A methionine stood out from an acidic helix of the target, the bacterial bacillithiol system redox-active protein YtxJ, offering a hydrophobic foothold to a 91-residue helical minibinder. All structures here were computed rather than measured, so every effect on binding is a prediction.

Target sequence: MMKQMPNTLRPLRSITAFEKAIAESNEKVVLIFKHSNSCDLSAMALDEVTQHVEQASSLTIYYLITVQSERKVSNEVSERLCIPHATPQIILVRNGKALWSASHLQITRETLREAEATHTQTATVPNT

Starting binder: SSMVAEIMKLIVKIIKAMESGNYELARELLKQLKRLLEQFSRDAGDNDRKRRFAERVSKVIDALDENLDRGERNDPEKLEEVIIKDFGEDD

Folding the sequences together gives this model.
């Protein structure tokens, strides 16, 4: 019987928390999801991301920004990572840089799995 | 998990079927979308936001019906642009 805490989509509520997420991206893949409470596409994307996180391995750290509540953090993410703002939007971060992002209709469990496989494999199996 | 999410997923599936030339699948999914919208509309009652969502979906259904009836002028990229515009970010 395995009773493992599921992976969680962690709220990202401050600039300090974002700095920590950037630092974490030196060790693990970090995914930052921008959600809007007033956006129908964002409701669809949230469902897809939530299902993905429930099934994902522990190799990725998942963050949620709800734009209506965390506008300053959302703006800082766009500025720091040089990714124009959109909702829904998900951004894959490694070593402090955005390596992949998707928005709107491109946010699916399939594209999330592919992006993680691509950028986790690159990081975990370097040349030896 | 929400009915809004399920409706939006079904719209995307229809567009993807049209992109792959699978128009019979697209028509079957469109029938499912019509039924799901009817259920959503019954559950919406007097909720303004839900009613406006249902109206936008109904417009998408009309556009999909027209494109599938003609059998030829399906530009999936334009359909995706309409979805992003009508259902996208408004924050």
């Amino acid at each position: 019987m395995m009773k493992q805490m599921p992976n969680t989509l962690r709220p990202l509520r401050s600039i300090t928390a974002f700095e920590k997420a950037i630092a974490e991206s030196n060790e693990k893949v970090v995914l930052i999801f921008k959600h809007s409470n007033s956006c129908d596409l964002s409701a669809m994307a949230l469902d897809e991301v939530t299902q993905h996180v429930e099934q994902a391995s522990s190799l990725t750290i998942y963050y949620l920004i709800t734009v209506q509540s965390e506008r300053k953090v959302s703006n800082e993410v766009s500025e720091r990572l040089c990714i124009p703002h959109a909702t829904p939007q998900i951004i894959l971060v490694r070593n402090g840089k955005a390596l992949w992002s998707a928005s709107h209709l491109q946010i699916t469990r399939e594209t999330l799995r592919e992006a993680e496989a691509t950028h986790t494999q690159t990081a975990t199996v370097p040349n030896t | 998990s929400s009915m809004v999410a399920e409706i939006m997923k079904l719209i995307v599936k229809i567009i993807k079927a049209m992109e792959s030339g699978n128009y019979e699948l697209a028509r079957e999914l469109l029938k499912q979308l019509k039924r799901l919208l009817e259920q959503f509309s019954r559950d919406a009652g007097d909720n303004d936001r839900k009613r406006r969502f249902a109206e936008r979906v109904s417009k998408v259904i009309d556009a999909l019906d027209e494109n599938l009836d003609r059998g030829e002028r399906n530009d999936p990229e334009k359909l995706e642009e309409v979805i992003i515009k009508d259902f996208g970010e408004d924050d």

That methionine, Met44, lay against Met8, Lys9 and Val12 of the binder's first helix, and Lys9 formed salt bridges with target Asp47 and Glu48. The binder's third helix reached target Asp40, while its fourth covered target Leu41, His104 and Leu105. Each mutant was made from the best design so far, called the parent.

The Phe53Asn and Phe87Lys mutant was predicted to be a far worse binder than the parent. Binder Phe53, in helix 3, had rested on target Asp40, while Phe87, in helix 4, had met Asp40 and Leu41 through packing and backbone hydrogen bonds. The mutant could not be placed reliably, perhaps because polar side chains replaced that aromatic surface poorly.

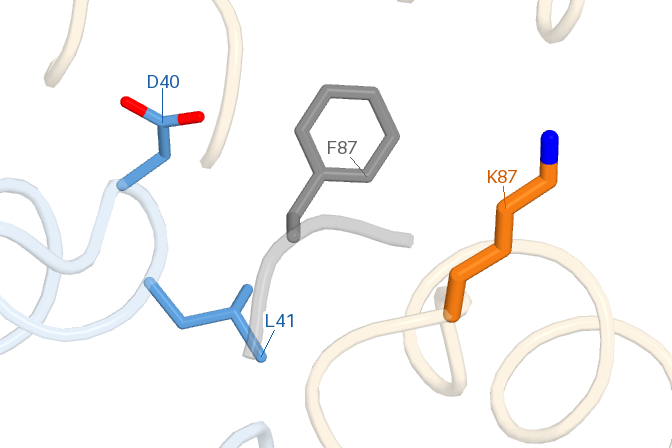
Phe87Lys laid onto the parent's pose, with the old side chain gray, the new one orange, and target Asp40 and Leu41 blue. Dashes in these pictures mark polar contacts in a single prediction; the text counts only contacts that most of the models share.

Applied to the parent, Gly88Leu with Glu89His strongly disfavored modelled binding. Both positions lay in the binder's tail, where Gly88 had grazed target Cys39 and Leu41, and Glu89 had brushed Ser36, Ser38, Cys39 and Thr87. No dependable pose emerged, and neither substitution could be blamed alone.

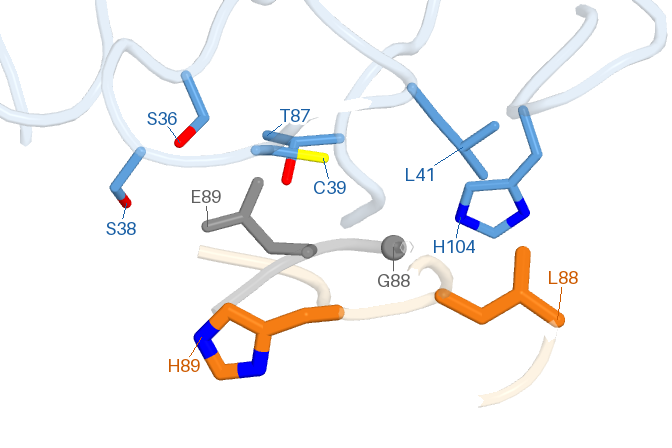
Gly88Leu and Glu89His near target Ser38, Cys39, Leu41 and Thr87.

Carrying Arg49Tyr and Phe87His, the binder was expected to bind much like the parent. In helix 3, Tyr49 replaced a salt bridge to target Asp40 with a hydrogen bond. His87 kept the backbone bonds and added a hydrogen bond to Asp40, but stopped packing against target Leu41. Gains and losses apparently balanced, and the parent was retained.

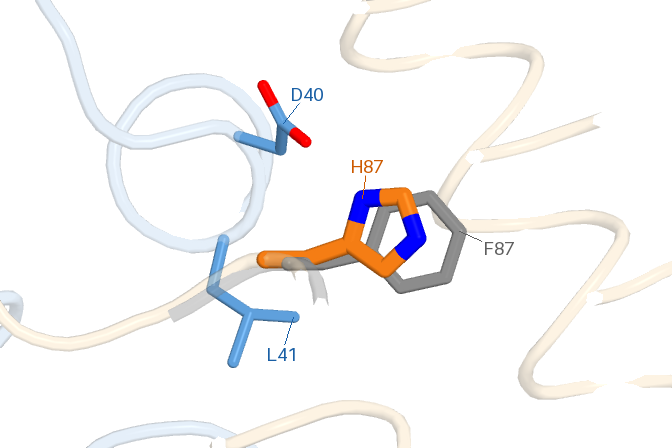
Phe87His beside target Asp40 and Leu41.

In a word, the prediction for Val4Trp was worse. This helix 1 valine had only skimmed target Asp40 and Ala43, and with tryptophan the binder's placement became uncertain. A light contact evidently did not guarantee room for an indole ring.

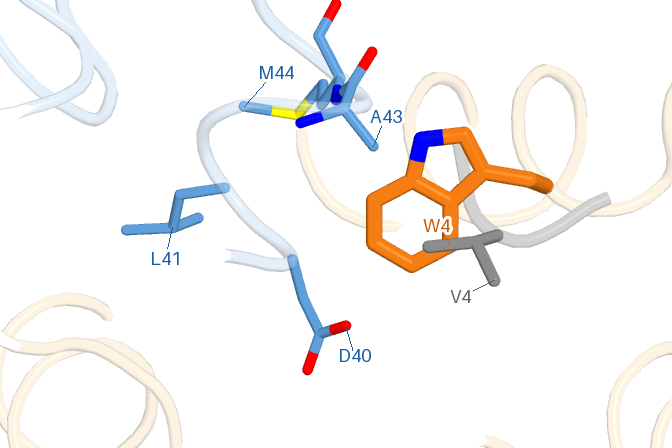
Val4Trp laid onto the parent's pose, near target Asp40, Leu41, Ala43 and Met44.

The Ile84His and Gly88Ser mutant was computed to be a much poorer binder than the parent. Ile84, in helix 4, had packed against target Leu41 and His104, and the mutant had no well-defined pose. A polar ring at this hydrophobic contact, the loss of the tail glycine, or both could have been responsible.

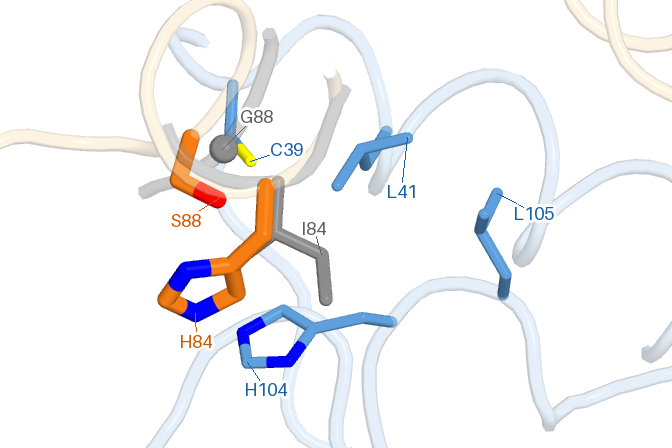
Ile84His and Gly88Ser with target Cys39, Leu41, His104 and Leu105.

Introduced alone, Glu89Tyr was about neutral for predicted binding. Where the glutamate had made only glancing contacts, the tyrosine's backbone hydrogen-bonded to target Thr87, and binder Asp90 gained contacts with target Ala86, Thr87 and His104. The added contacts brought no clear benefit, so the substitution was not kept.

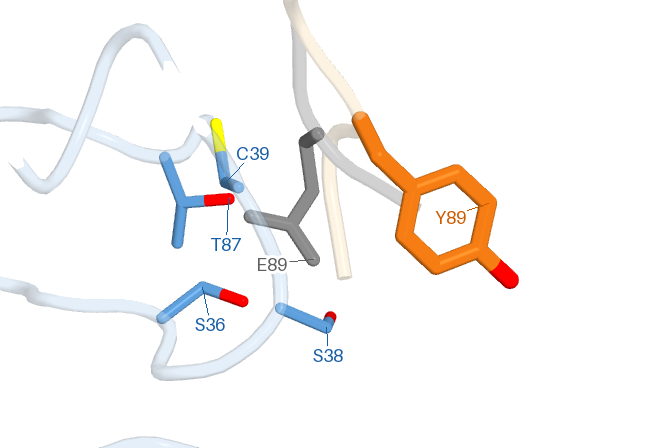
Glu89Tyr beside target Ser36, Ser38, Cys39 and Thr87.

With Ala5Lys and Glu89Thr, the binder was predicted to bind far worse than the parent. Ala5, in helix 1, had touched target Asp47, so a lysine there might have formed a salt bridge, yet no convincing complex resulted. Crowding by the long side chain was possible, but could not be separated from the change in the tail.

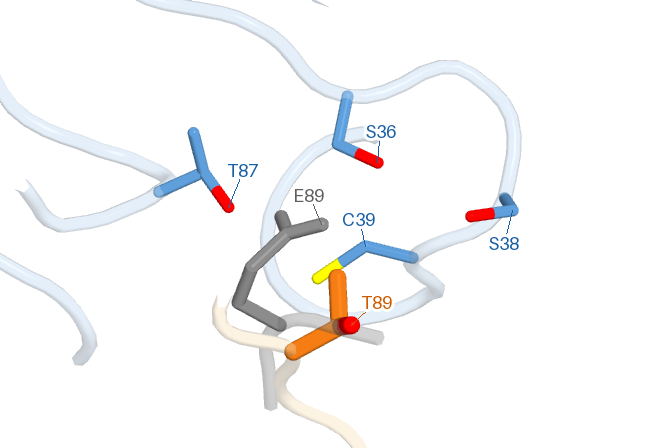
Glu89Thr with target Ser36, Ser38, Cys39 and Thr87.

The computed verdict on Lys16Leu with Glu89Ile was worse. Binder Lys16, in helix 1, had held no steady contact with the target, and Glu89 only faint ones. The mutant's pose was unreliable, and the contacts did not explain the loss.

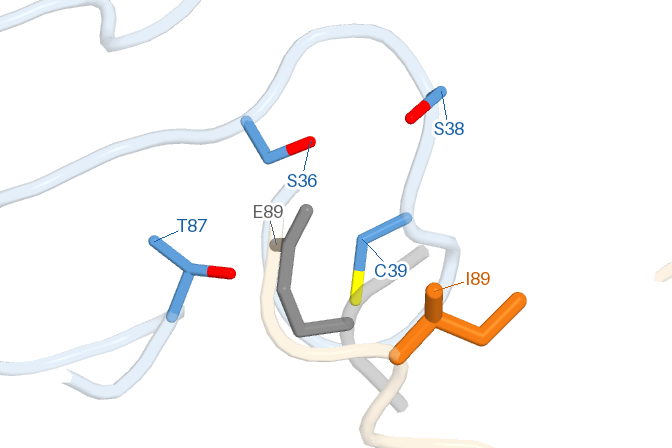
Glu89Ile near target Ser36, Ser38, Cys39 and Thr87.

The Met8Trp mutant was a far worse binder than the parent in the models. Binder Met8 had lain directly against target Met44, and tryptophan left the binder without a settled position. The rigid ring was probably too large for a space that flexible methionine could occupy.

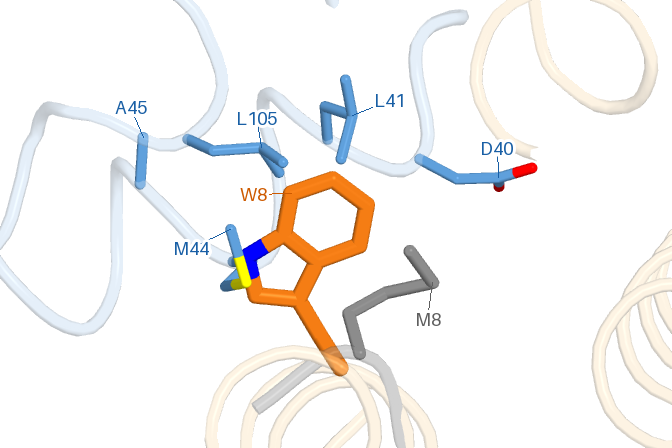
Met8Trp laid onto the parent's pose, among target Asp40, Leu41, Met44 and Leu105.

At the binder's amino terminus, Ser1Leu disfavored predicted binding. Leucine packed against target Asp47, which serine had scarcely reached, but binder Ala5 lost its contact with that residue. Setting a hydrophobic group beside a carboxylate at the expense of an existing contact seemed a poor exchange.

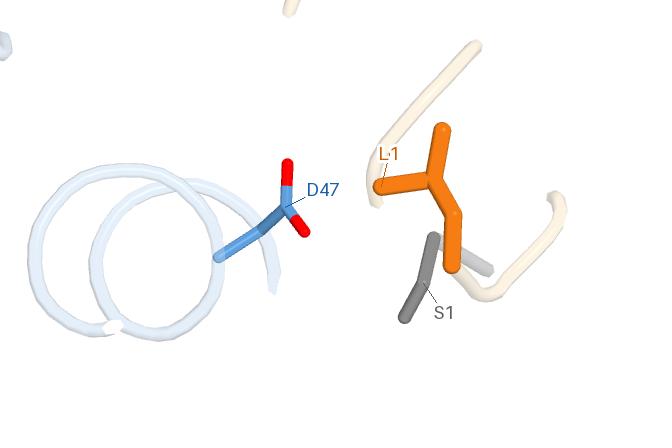
Ser1Leu beside target Asp47.

Carrying Gly88Asn, the binder was expected to bind worse than the parent. Asparagine turned the glycine's faint contacts with target Cys39 and Leu41 into packing and hydrogen-bonded to His104. However, binder Arg49 lost its bond to the backbone of target Asn37, and binder Asp91 lost its packing on target Val67 and its backbone bond to Arg71. A side chain here may have displaced the tail.

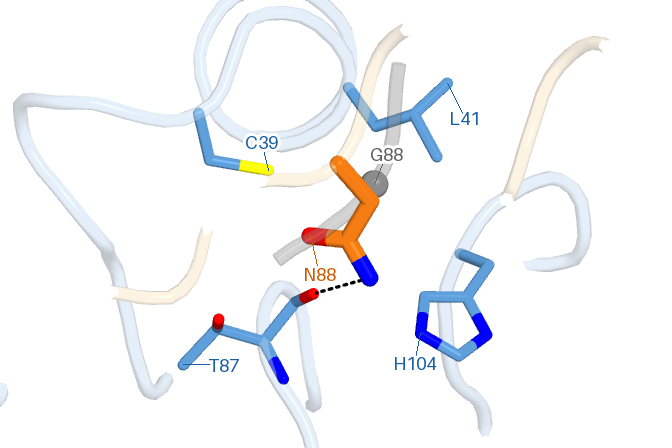
Gly88Asn among target Cys39, Leu41, Thr87 and His104.

For Arg49Leu with Asp91Glu, the prediction in a word was worse. Binder Arg49 had formed a salt bridge with target Asp40, and the terminal Asp91 another with target Arg71. Leucine removed a charge and glutamate lengthened a side chain, but without a trustworthy pose their effects remained unresolved.

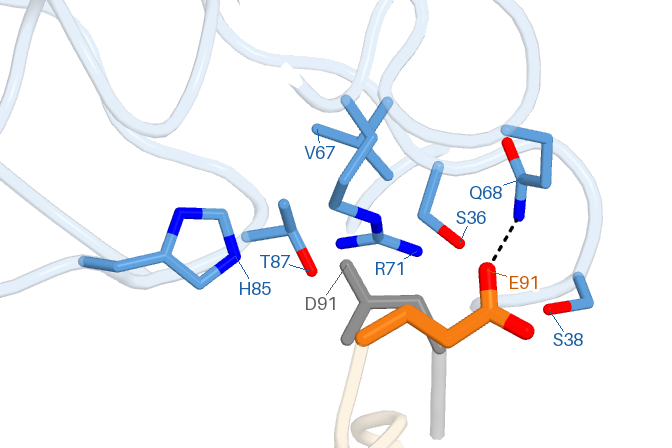
Asp91Glu near target Val67, Gln68, Arg71 and His85.

The Met8Leu and Ile84Val mutant was predicted to be a better binder than the parent. Whereas binder Met8 had packed only on target Met44, Leu8 also reached Asp40 and Leu41. Val84 preserved the isoleucine's contacts with target Leu41 and His104. Branched leucine may have fitted the target helix more snugly, although neither substitution was tested alone. This mutant became the parent.

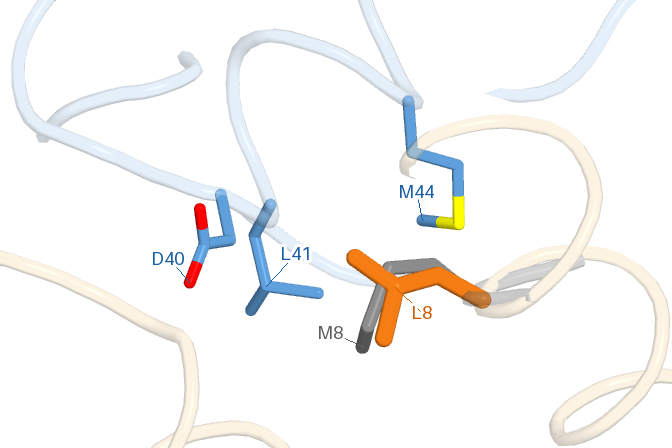
Met8Leu against target Asp40, Leu41 and Met44.

Applied to this new parent, Glu89Lys favored modelled binding and was carried forward. Binder Glu89 had by now packed on target Ser38 and Cys39. Lysine kept the Cys39 contact and bonded through its backbone to target Thr87, while binder Asp90 engaged target Ala86 and Thr87, and binder Asp91 released target His85. Tyrosine had made similar gains without benefit in the earlier parent, so the advantage may have come from positive charge near an acidic site.

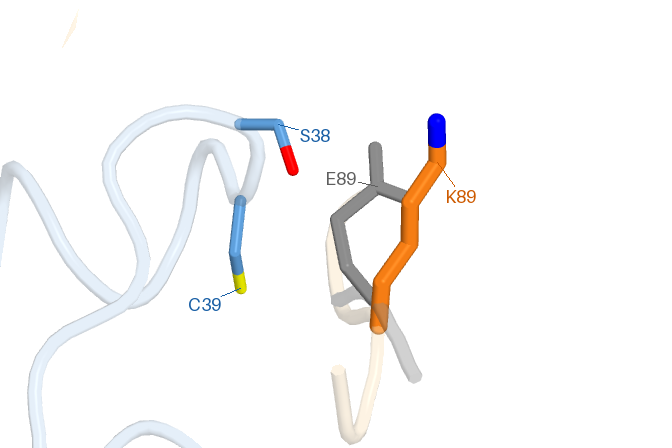
Glu89Lys beside target Ser38 and Cys39.

With Ala5Val and Lys16Phe, the binder was computed to bind better than the parent. Val5 extended the alanine's contact with target Asp47 to Ala43 and Met44. Phe16 packed on target Leu105 and Gln106, where lysine had found no steady partner, and binder Val12 also reached Leu105. Broader hydrophobic contact along helix 1 apparently outweighed the loss of binder Arg49's contacts, and both substitutions were kept.

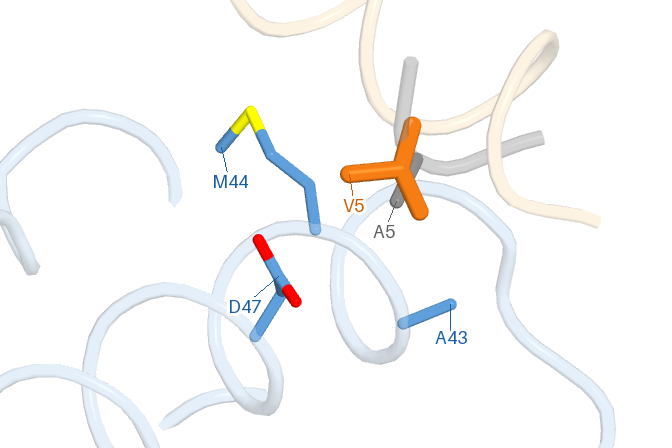
Ala5Val against target Ala43, Met44 and Asp47.

The forecast for Phe16Ile with Gly88Tyr came down to far worse. The mutant lacked the ring that had covered target Leu105 and Gln106, added bulk where glycine had grazed target Cys39 and Leu41, and yielded no credible pose. Either change could have hurt, though the result matched the earlier replacements of Gly88.

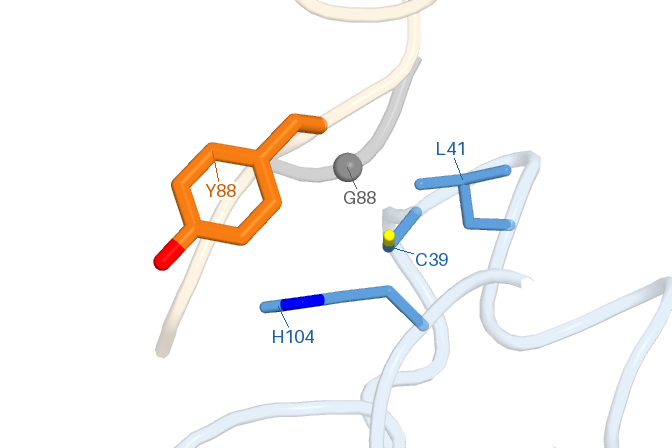
Gly88Tyr near target Cys39, Leu41 and His104.

The Arg49Ser mutant was predicted to be about as good a binder as the parent. Binder Arg49 no longer touched the target consistently, and neither did serine, so there was presumably little to lose. The parent stayed unchanged.

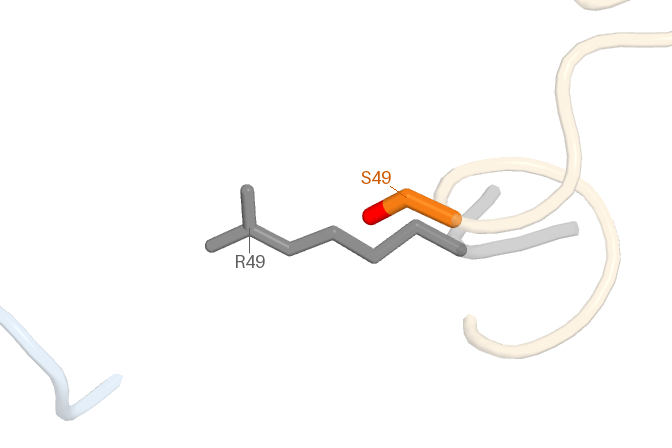
Arg49Ser, with no target residue close enough to be drawn.

Together, Leu8Tyr and Glu80Trp strongly disfavored computed binding. Binder Leu8 had fitted against target Asp40, Leu41 and Met44, and Glu80, in helix 4, had leaned on target Leu105. The mutant could not be positioned with confidence. Crowding at position 8 would agree with the Met8Trp result, although Trp80 may also have contributed.

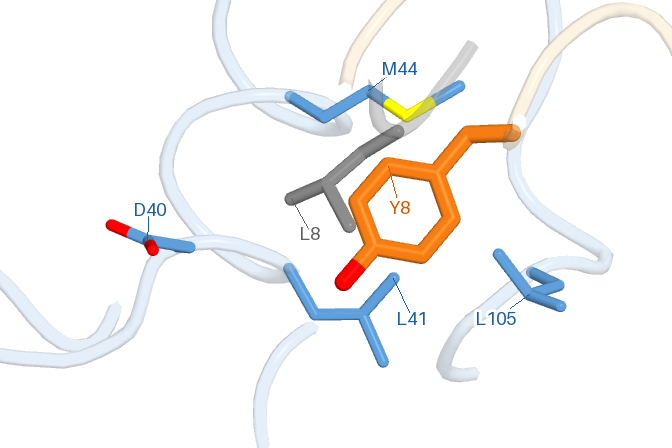
Leu8Tyr among target Asp40, Leu41, Met44 and Leu105.

The best design overall carried Ala5Val, Met8Leu, Lys16Phe, Ile84Val and Glu89Lys. Its interface was modelled with confidence, and it was predicted to bind far better than the starting design.

Final binder: SSMVVEILKLIVKIIFAMESGNYELARELLKQLKRLLEQFSRDAGDNDRKRRFAERVSKVIDALDENLDRGERNDPEKLEEVIVKDFGKDD

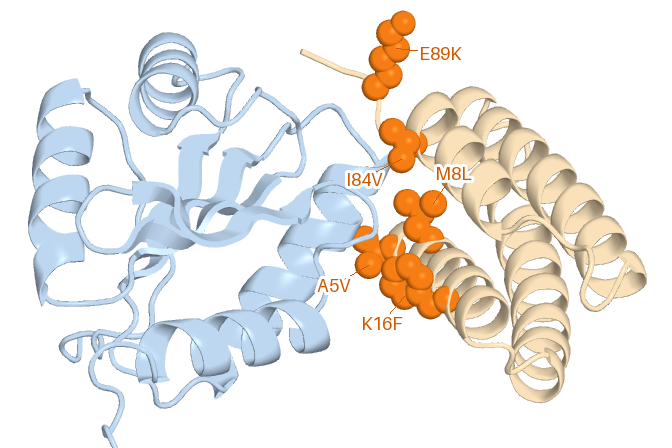
The final complex, with the target pale blue, the binder pale orange and the substituted side chains as orange spheres.

The predictions favored a binder that surrounded target Met44 with compact aliphatic side chains at positions 5, 8 and 12, paired Lys9 with target Asp47 and Glu48, and laid Phe16 over target Leu105 and Gln106. Helix 4 completed the surface, with Glu80 and Ile83 on target Leu105, Val84 on target His104, and a ring at position 87, whose backbone bonded to target Leu41. In the tail, the models preferred glycine at 88 and lysine at 89, although that lysine held no steady contact in the final complex. Binder Arg49 had become dispensable. The predictions argued against large aromatics at binder positions 4 and 8, leucine at 1 and replacement of Gly88, and, on evidence from double mutants only, against histidine at 84 or exchanging both Phe53 and Phe87 for polar residues.